The target is a class I SAM-dependent methyltransferase from Roseateles, possibly a single domain of the full protein, and the starting design is a helical minibinder of 71 residues.

Target sequence: MATTTLDLGCGPNPQNPYNADEVYGLDIRQLDNPRIRSADLFVQPIPGPDCEFDFITAFHFIEHLPRVLYVDGRTIFPFVRLMSEVYRKLKPGGIFMSATPNFPHPQAWQDPTHVNIITAETFPVYFAGPDPTARIYGFSGGFEMVKQEQRAHVLFSELRRPLTS

Starting design: SKLTAIKQLYEALKDEDNRQEFIKNQGFSYMYRIMHNLPDDDDDDDDKEYEEYVGEILGILFDELERQRHR

Predicted starting complex, target first:
Amino acid sequence: MATTTLDLGCGPNPQNPYNADEVYGLDIRQLDNPRIRSADLFVQPIPGPDCEFDFITAFHFIEHLPRVLYVDGRTIFPFVRLMSEVYRKLKPGGIFMSATPNFPHPQAWQDPTHVNIITAETFPVYFAGPDPTARIYGFSGGFEMVKQEQRAHVLFSELRRPLTS
Amino acid sequence: SKLTAIKQLYEALKDEDNRQEFIKNQGFSYMYRIMHNLPDDDDDDDDKEYEEYVGEILGILFDELERQRHR
């Protein structure tokens, strides 16, 4: 079967770092590309069925997710909620990869829209392992850490939805 | 040599039009795959310098992706 990737917050050029056969994107804008769907991922789910993608990627996107937001009088946790959606949308064995400015580099802080500071501990402690801490905030998944690398000012974090999930 | 080639690419990517064109042609994705396949524990100083350039190029392209997504 053809492999598929989804690039979150993709803009006009969805990225395909795992060389999937089919490339899809999500962006808040409605772009003139049938492979790019529109969604406001702060408050909306990722469209489509469970277990749809082999790969999901986010480049310079995760750091923009509010950690807490009020919507219609309700408290939500957009980062935690999106990570639950990523888990749901990945096939078992699928890979999520995040690239963010690396704490404590100034780029992680200086942009007034960088409201979600990502450290080397964020993904391993809160979203991975047998008891991910984000479950206390409603995270409904459980990733395995595959790899984490810092290159220049960028933190690359690679997580797997376990094969037996 | 691959070190000479990567240094030439690094210099070329200082130009904004070159970064934009490179990204349109899956250049960031290509560089990520190179990084992902780098050998562990290589004692060769040229291989270490190559890795540093790969990382610097990824940083430059990462910044360009943000600019394209906030424009």

The binder sits on the target mainly through its third and fourth helices. The third lies along the target's loop from Gln15 to Tyr18 and reaches strands carrying Phe156 and Glu158. The fourth runs past the target's Phe59 and His60, and the tail beyond it approaches the target's Asp7. All structures and outcomes here come from computational predictions of the interface, not from measurements.

## Trial 1: Position 28

The first trial puts isoleucine in place of Phe28, a third-helix residue that rests against the target's Phe59 and Phe156. Predicted affinity decreases sharply.

Ile28 keeps Phe59 and picks up the target's Gln15, but no longer reaches Phe156. The binder's Tyr32 and Phe62 also lose some packing, so the smaller, branched side chain may unsettle its neighbours.

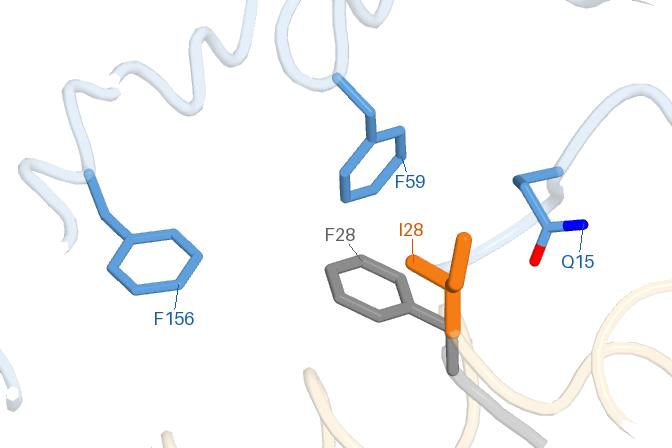
Isoleucine in place of Phe28 near Gln15, Phe59 and Phe156, with the old side chain gray, the new one orange and target residues blue. Only one of the repeated predictions is pictured each time, with dashes for its possible hydrogen bonds; a bond that most other predictions lack is treated as absent in the text.

## Trial 2: Position 66

Arginine goes in place of Glu66, which hydrogen-bonds from the fourth helix to the target's His60 and His114 while sitting near its acidic Glu63 and Asp111. Predicted affinity is essentially unchanged.

Arg66 forms a salt bridge with Asp111 but gives up the histidine hydrogen bonds, and the two effects may cancel.

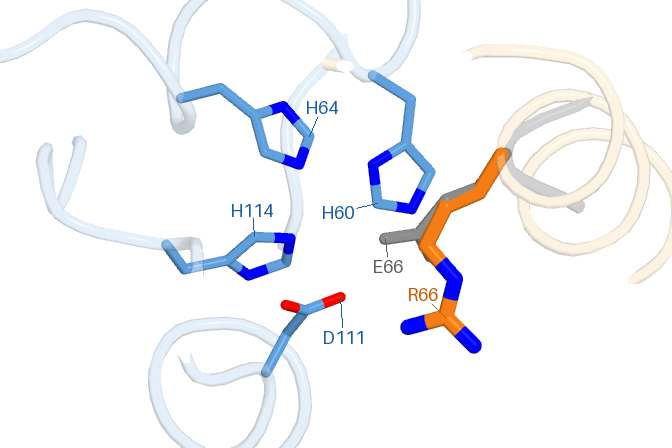
Arginine in place of Glu66, with the target's His60, His64, Asp111 and His114.

## Trial 3: Position 26

Next comes glycine in place of Gln26, a loop residue that hydrogen-bonds to the target backbone at Pro14 and Asn16. Predicted affinity holds about level.

Gly26 makes no lasting contact. The lost bonds may be worth little, since water can satisfy such groups too.

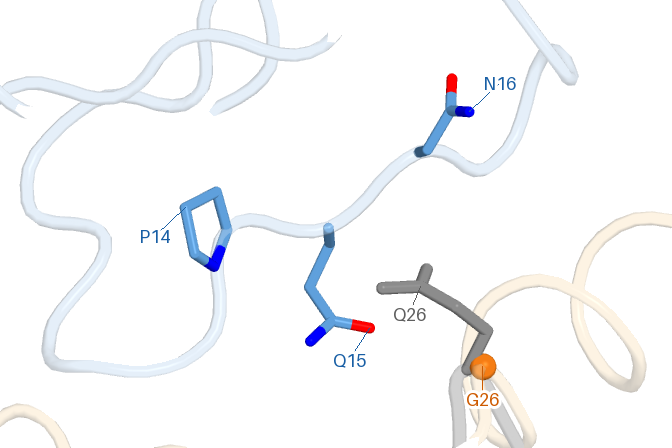
Glycine in place of Gln26, with the target's Pro14, Gln15 and Asn16.

## Trial 4: Positions 58 and 71

This trial pairs phenylalanine in place of Leu58 with threonine in place of Arg71. Leu58, on the fourth helix, packs against the target's Phe156, while the terminal Arg71 only grazes its Arg29. Predicted affinity decreases.

Both new residues keep the same partners, but the binder's Phe62 and Leu65 lose contacts. The bulkier ring may crowd that helix, though either substitution could be responsible.

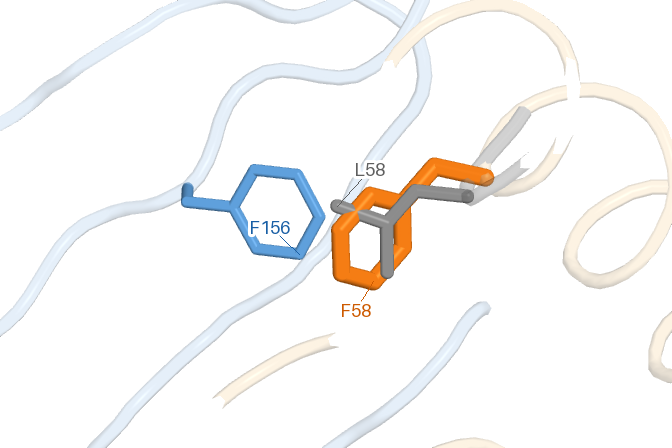
Phenylalanine in place of Leu58, with the target's Phe156.

## Trial 5: Position 29

Asparagine goes in place of Ser29, which hydrogen-bonds to the target's Gln15 and Asn16 backbone and lies against its Pro17. The result is a decrease in predicted affinity.

Asn29 keeps the backbone bond but loses Gln15, and the binder's Gln26 lets go of the same loop. This close approach probably suits a smaller side chain.

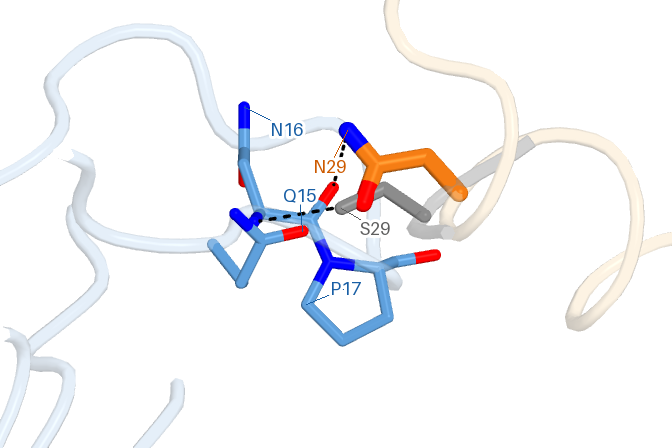
Asparagine in place of Ser29, with the target's Gln15, Asn16 and Pro17.

## Trial 6: Positions 58 and 66

Here methionine in place of Leu58, which touches the target's Phe156, accompanies glutamine in place of Glu66, which bonds to its His60 and His114. Predicted affinity barely moves.

Met58 maintains the hydrophobic contact, and Gln66 trades the histidine bonds for one to the target's Asp111. Both look tolerable, although opposing effects could be hidden.

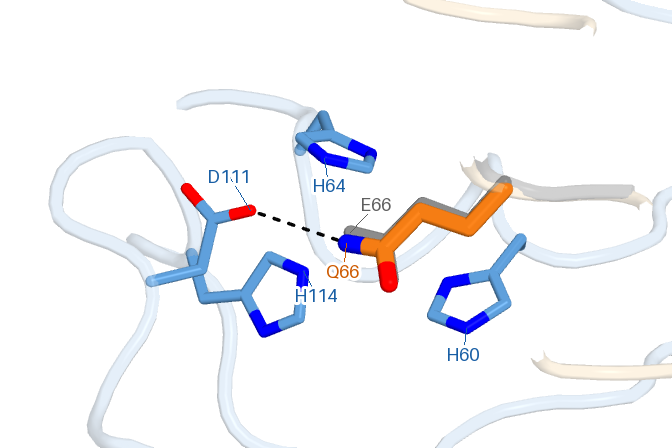
Glutamine in place of Glu66, with the target's His60, His64, Asp111 and His114.

## Trial 7: Position 58

With glutamine in place of Leu58, a polar amide replaces the hydrocarbon resting on the target's Phe156. Predicted affinity decreases by a large margin.

Gln58 shifts to the target's Val154, and the binder's Phe28 loses Phe156 as well. The likely cost is burying an amide, which must shed water, on a hydrophobic patch without gaining a hydrogen bond.

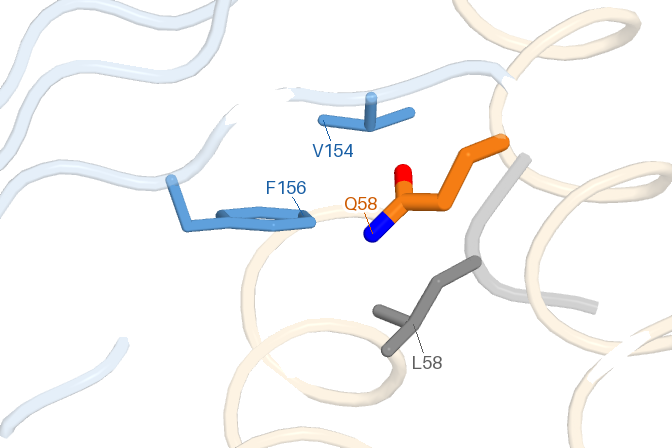
Glutamine in place of Leu58, with the target's Val154 and Phe156.

## Trial 8: Position 62

Histidine goes in place of Phe62, whose ring nestles among the target's His60, Ala99, Thr100, Pro101, His153 and Val154. Predicted affinity decreases.

His62 makes new hydrogen bonds to His60 and the Ala99 backbone, but loses Pro101 and His153. Those bonds apparently cannot repay the loss of a larger, nonpolar ring.

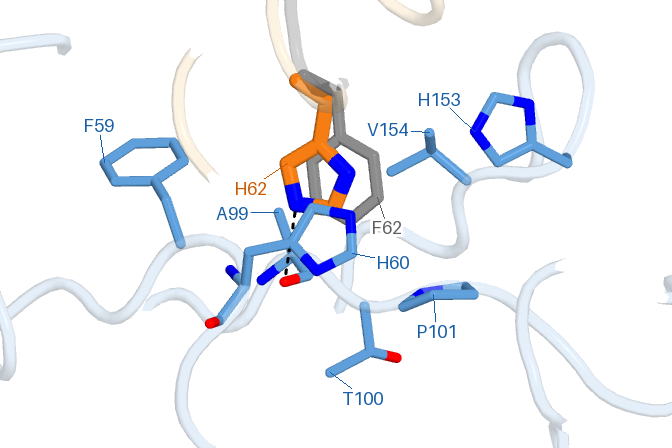
Histidine in place of Phe62, with the target's Phe59, His60, Ala99, Thr100, Pro101, His153 and Val154.

## Trial 9: Position 56

Lysine in place of Glu56 reverses a charge on the fourth helix, at a residue that just brushes the target's Ala152. There is no appreciable change in predicted affinity.

Lys56 finds no regular partner, so this position probably faces mostly solvent.

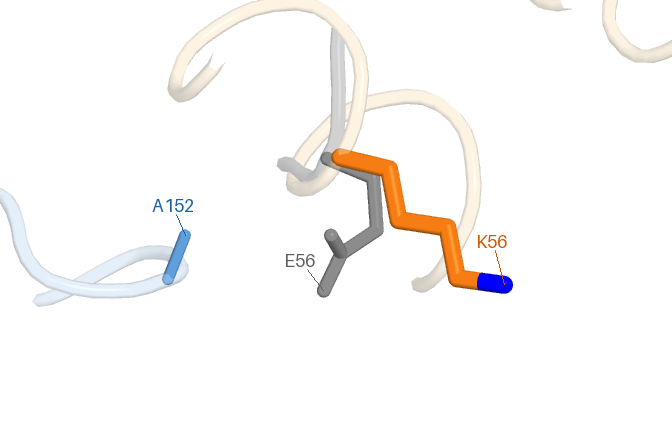
Lysine in place of Glu56, with the target's Ala152.

## Trial 10: Position 36

Arginine goes in place of His36, a third-helix residue that hydrogen-bonds to the target's Glu158. Predicted affinity increases, making this the best design so far.

Arg36 forms a salt bridge with Glu158 and lies against the target's Lys147. Unlike histidine, arginine is reliably positive, and pairing with the carboxylate seems to outweigh the like charge nearby.

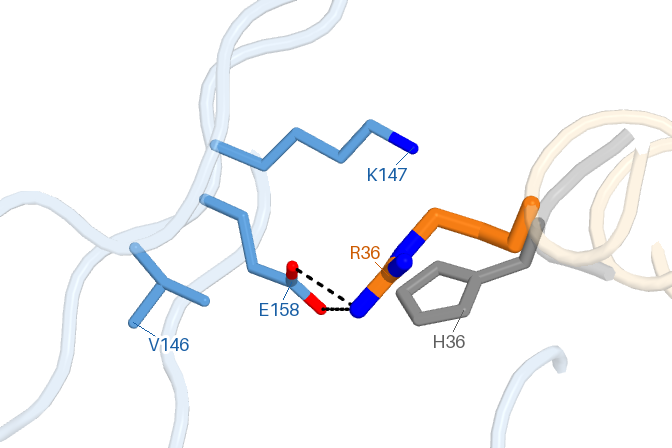
Arginine in place of His36, with the target's Val146, Lys147 and Glu158.

## Trial 11: Position 66

On the Arg36 design, glycine in place of Glu66 removes the side chain that bonds to the target's His60 and His114 near its Asp111. Predicted affinity increases, and Gly66 is carried forward.

Glycine has only a faint contact with His60. Relief of charge repulsion is an incomplete explanation, because arginine and glutamine also removed the negative charge without an evident gain. Perhaps any long polar side chain pays a price in crowding or lost hydration here.

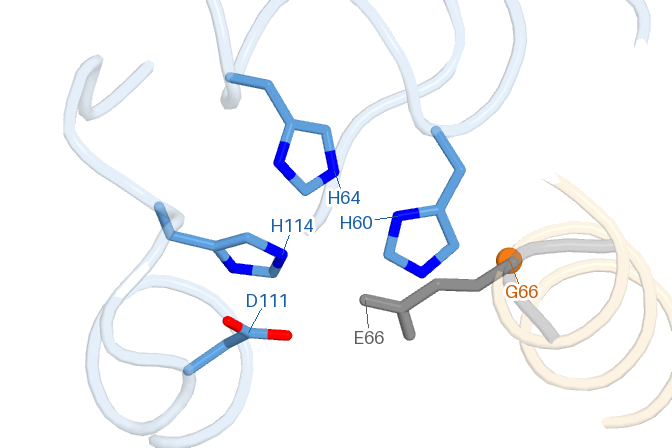
Glycine in place of Glu66, with the target's His60, His64, Asp111 and His114.

## Trial 12: Positions 28 and 69

This trial combines tyrosine in place of Phe28 with aspartate in place of Arg69. Phe28 touches the target's Phe59 and Phe156, while Arg69, in the tail, forms a salt bridge with its Asp7 and bonds to the backbone of Gly9 and Cys10. Together they decrease predicted affinity.

Tyr28 keeps both aromatic partners, whereas Asp69 abandons the old contacts for a backbone hydrogen bond to the target's Arg29. The lost salt bridge is the likelier cause, but neither substitution is tried alone.

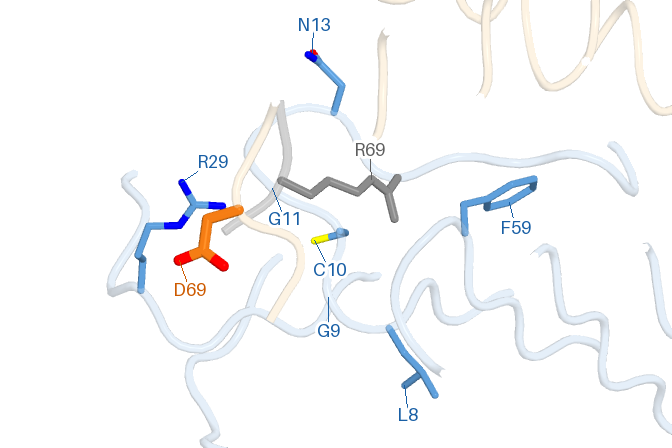
Aspartate in place of Arg69, with the target's Leu8, Gly9, Cys10, Gly11, Asn13, Arg29 and Phe59.

## Trial 13: Position 50

Phenylalanine in place of Tyr50 removes a hydroxyl from a fourth-helix residue with no consistent target contact. Predicted affinity stays about the same.

Phe50 also stays clear of the target, which presumably explains the indifference.

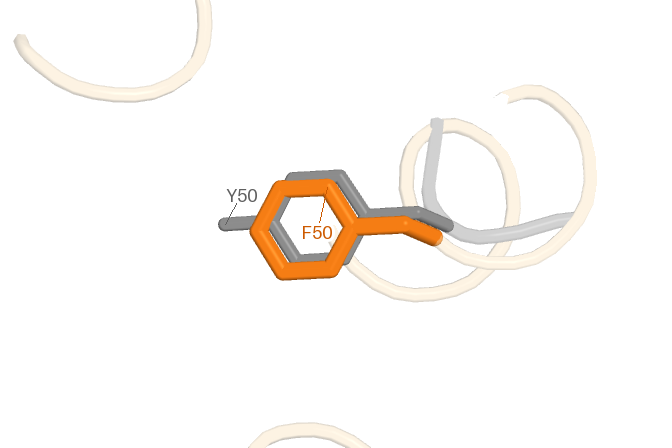
Phenylalanine in place of Tyr50, with no target residue close enough to draw.

## Trial 14: Position 62

Leucine goes in place of Phe62, in the pocket running from the target's His60 to Pro101 and Val154. A decrease in predicted affinity follows.

Leu62 touches the target's Phe59, His60, Ala99 and Val154 but misses Thr100, Pro101 and His153. Considered alongside histidine, this suggests the pocket needs both size and nonpolar character.

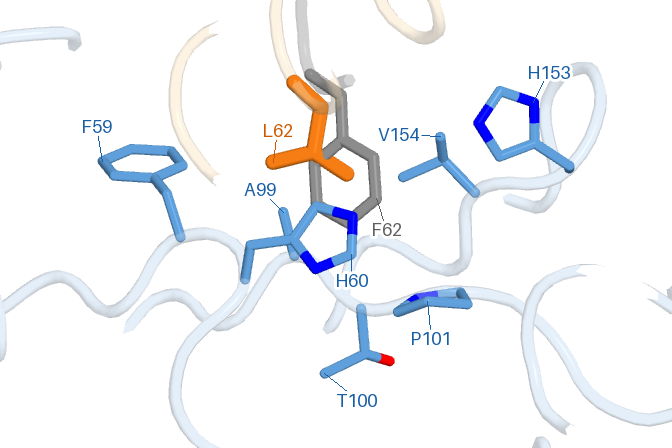
Leucine in place of Phe62, with the target's Phe59, His60, Ala99, Thr100, Pro101, His153 and Val154.

## Trial 15: Position 65

Methionine goes in place of Leu65, which leans from the fourth helix onto the target's Gln15 and Phe59. Predicted affinity shows little change.

Met65 keeps both partners, so a flexible hydrophobe of similar size appears to serve equally well.

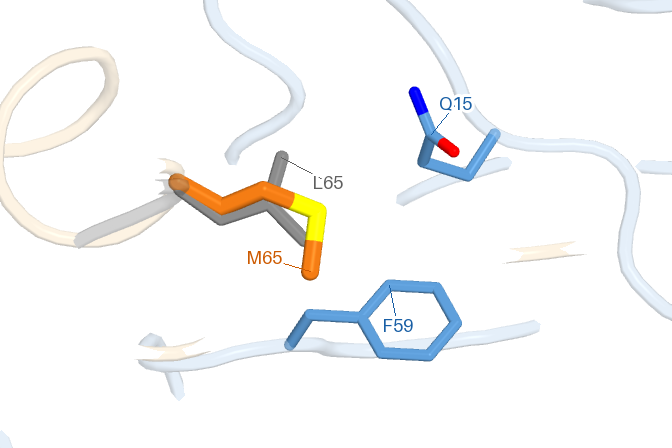
Methionine in place of Leu65, with the target's Gln15 and Phe59.

## Trial 16: Positions 23 and 28

Leucine in place of Ile23 comes together with isoleucine in place of Phe28. Ile23, on the second helix, touches the target's Asn13, and Phe28 its Phe59 and Phe156. Predicted affinity increases, and both substitutions join the best design so far.

Leu23 hydrogen-bonds through its backbone to the target's Gln15, while Ile28 packs against Gln15 and Phe59. Yet Ile28 alone was very costly in the first trial, where similar contacts appeared, so they do not explain the reversal. Leu23 may help accommodate Ile28, but Arg36 and Gly66 are now present too.

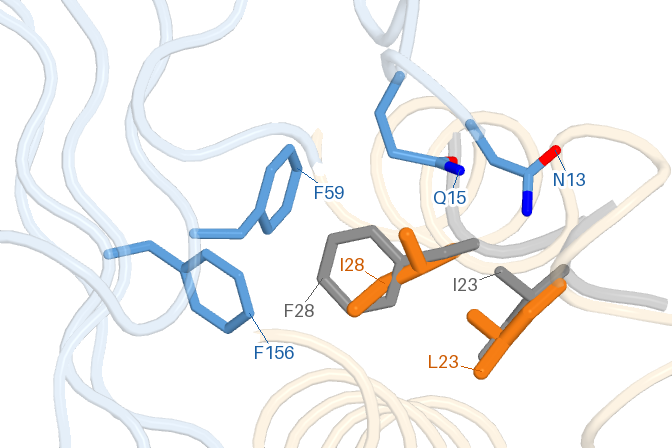
Leucine in place of Ile23 and isoleucine in place of Phe28, with the target's Asn13, Gln15, Phe59 and Phe156.

## Trial 17: Positions 51 and 65

Isoleucine in place of Glu51 is paired with phenylalanine in place of Leu65. Glu51, on the fourth helix, forms a salt bridge with the target's Arg151, and Leu65 touches its Phe59. Predicted affinity decreases.

Ile51 hardly reaches Arg151. Phe65 adds contact with the target's Gln15, but the binder's Arg71 loses its hold on the target's Asp40 and Phe42. Either the missing charge or a tail displaced by the ring could be responsible.

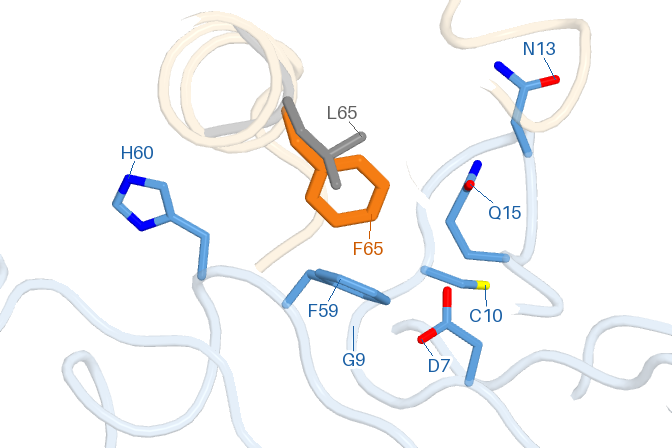
Phenylalanine in place of Leu65, with the target's Asp7, Gly9, Cys10, Asn13, Gln15, Phe59 and His60.

## What this target wants

The best design overall comes from trial 16 and carries Leu23, Ile28, Arg36 and Gly66. Its interface is confidently modelled, and its predicted affinity is far higher than the starting design's.

Final design: SKLTAIKQLYEALKDEDNRQEFLKNQGISYMYRIMRNLPDDDDDDDDKEYEEYVGEILGILFDELGRQRHR

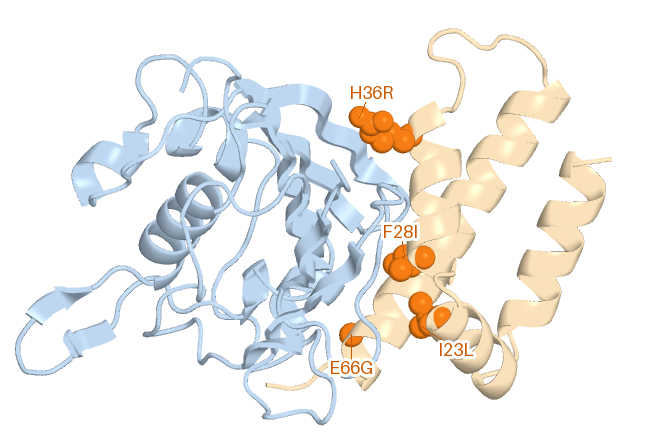
The final complex, with the target pale blue, the binder pale orange and side chains that differ from the start shown as orange spheres.

The predictions favor a hydrophobic centre, with phenylalanine at binder position 62 filling the pocket by the target's Pro101, leucine or perhaps methionine at 58 against its Phe156, and either of those at 65 against its Phe59. Along the target's Gln15 loop they favor a small serine at 29, and Ile28 only in the company of the other retained substitutions. The binder's Tyr32, Arg33 and Met35 also line the interface but go untested.

Around that centre, the predictions favor arginine at 36 facing the target's Glu158, and glycine at 66 beside its His60. The salt bridges from the binder's Glu51 to Arg151 and Arg69 to Asp7 look worth keeping, though that evidence comes from paired substitutions. Binder positions 26, 50 and 56 appear permissive. The changes to avoid, by these predictions, are a polar side chain at 58, a smaller or more polar one at 62, a bulkier one at 29, and isoleucine at 28 on its own.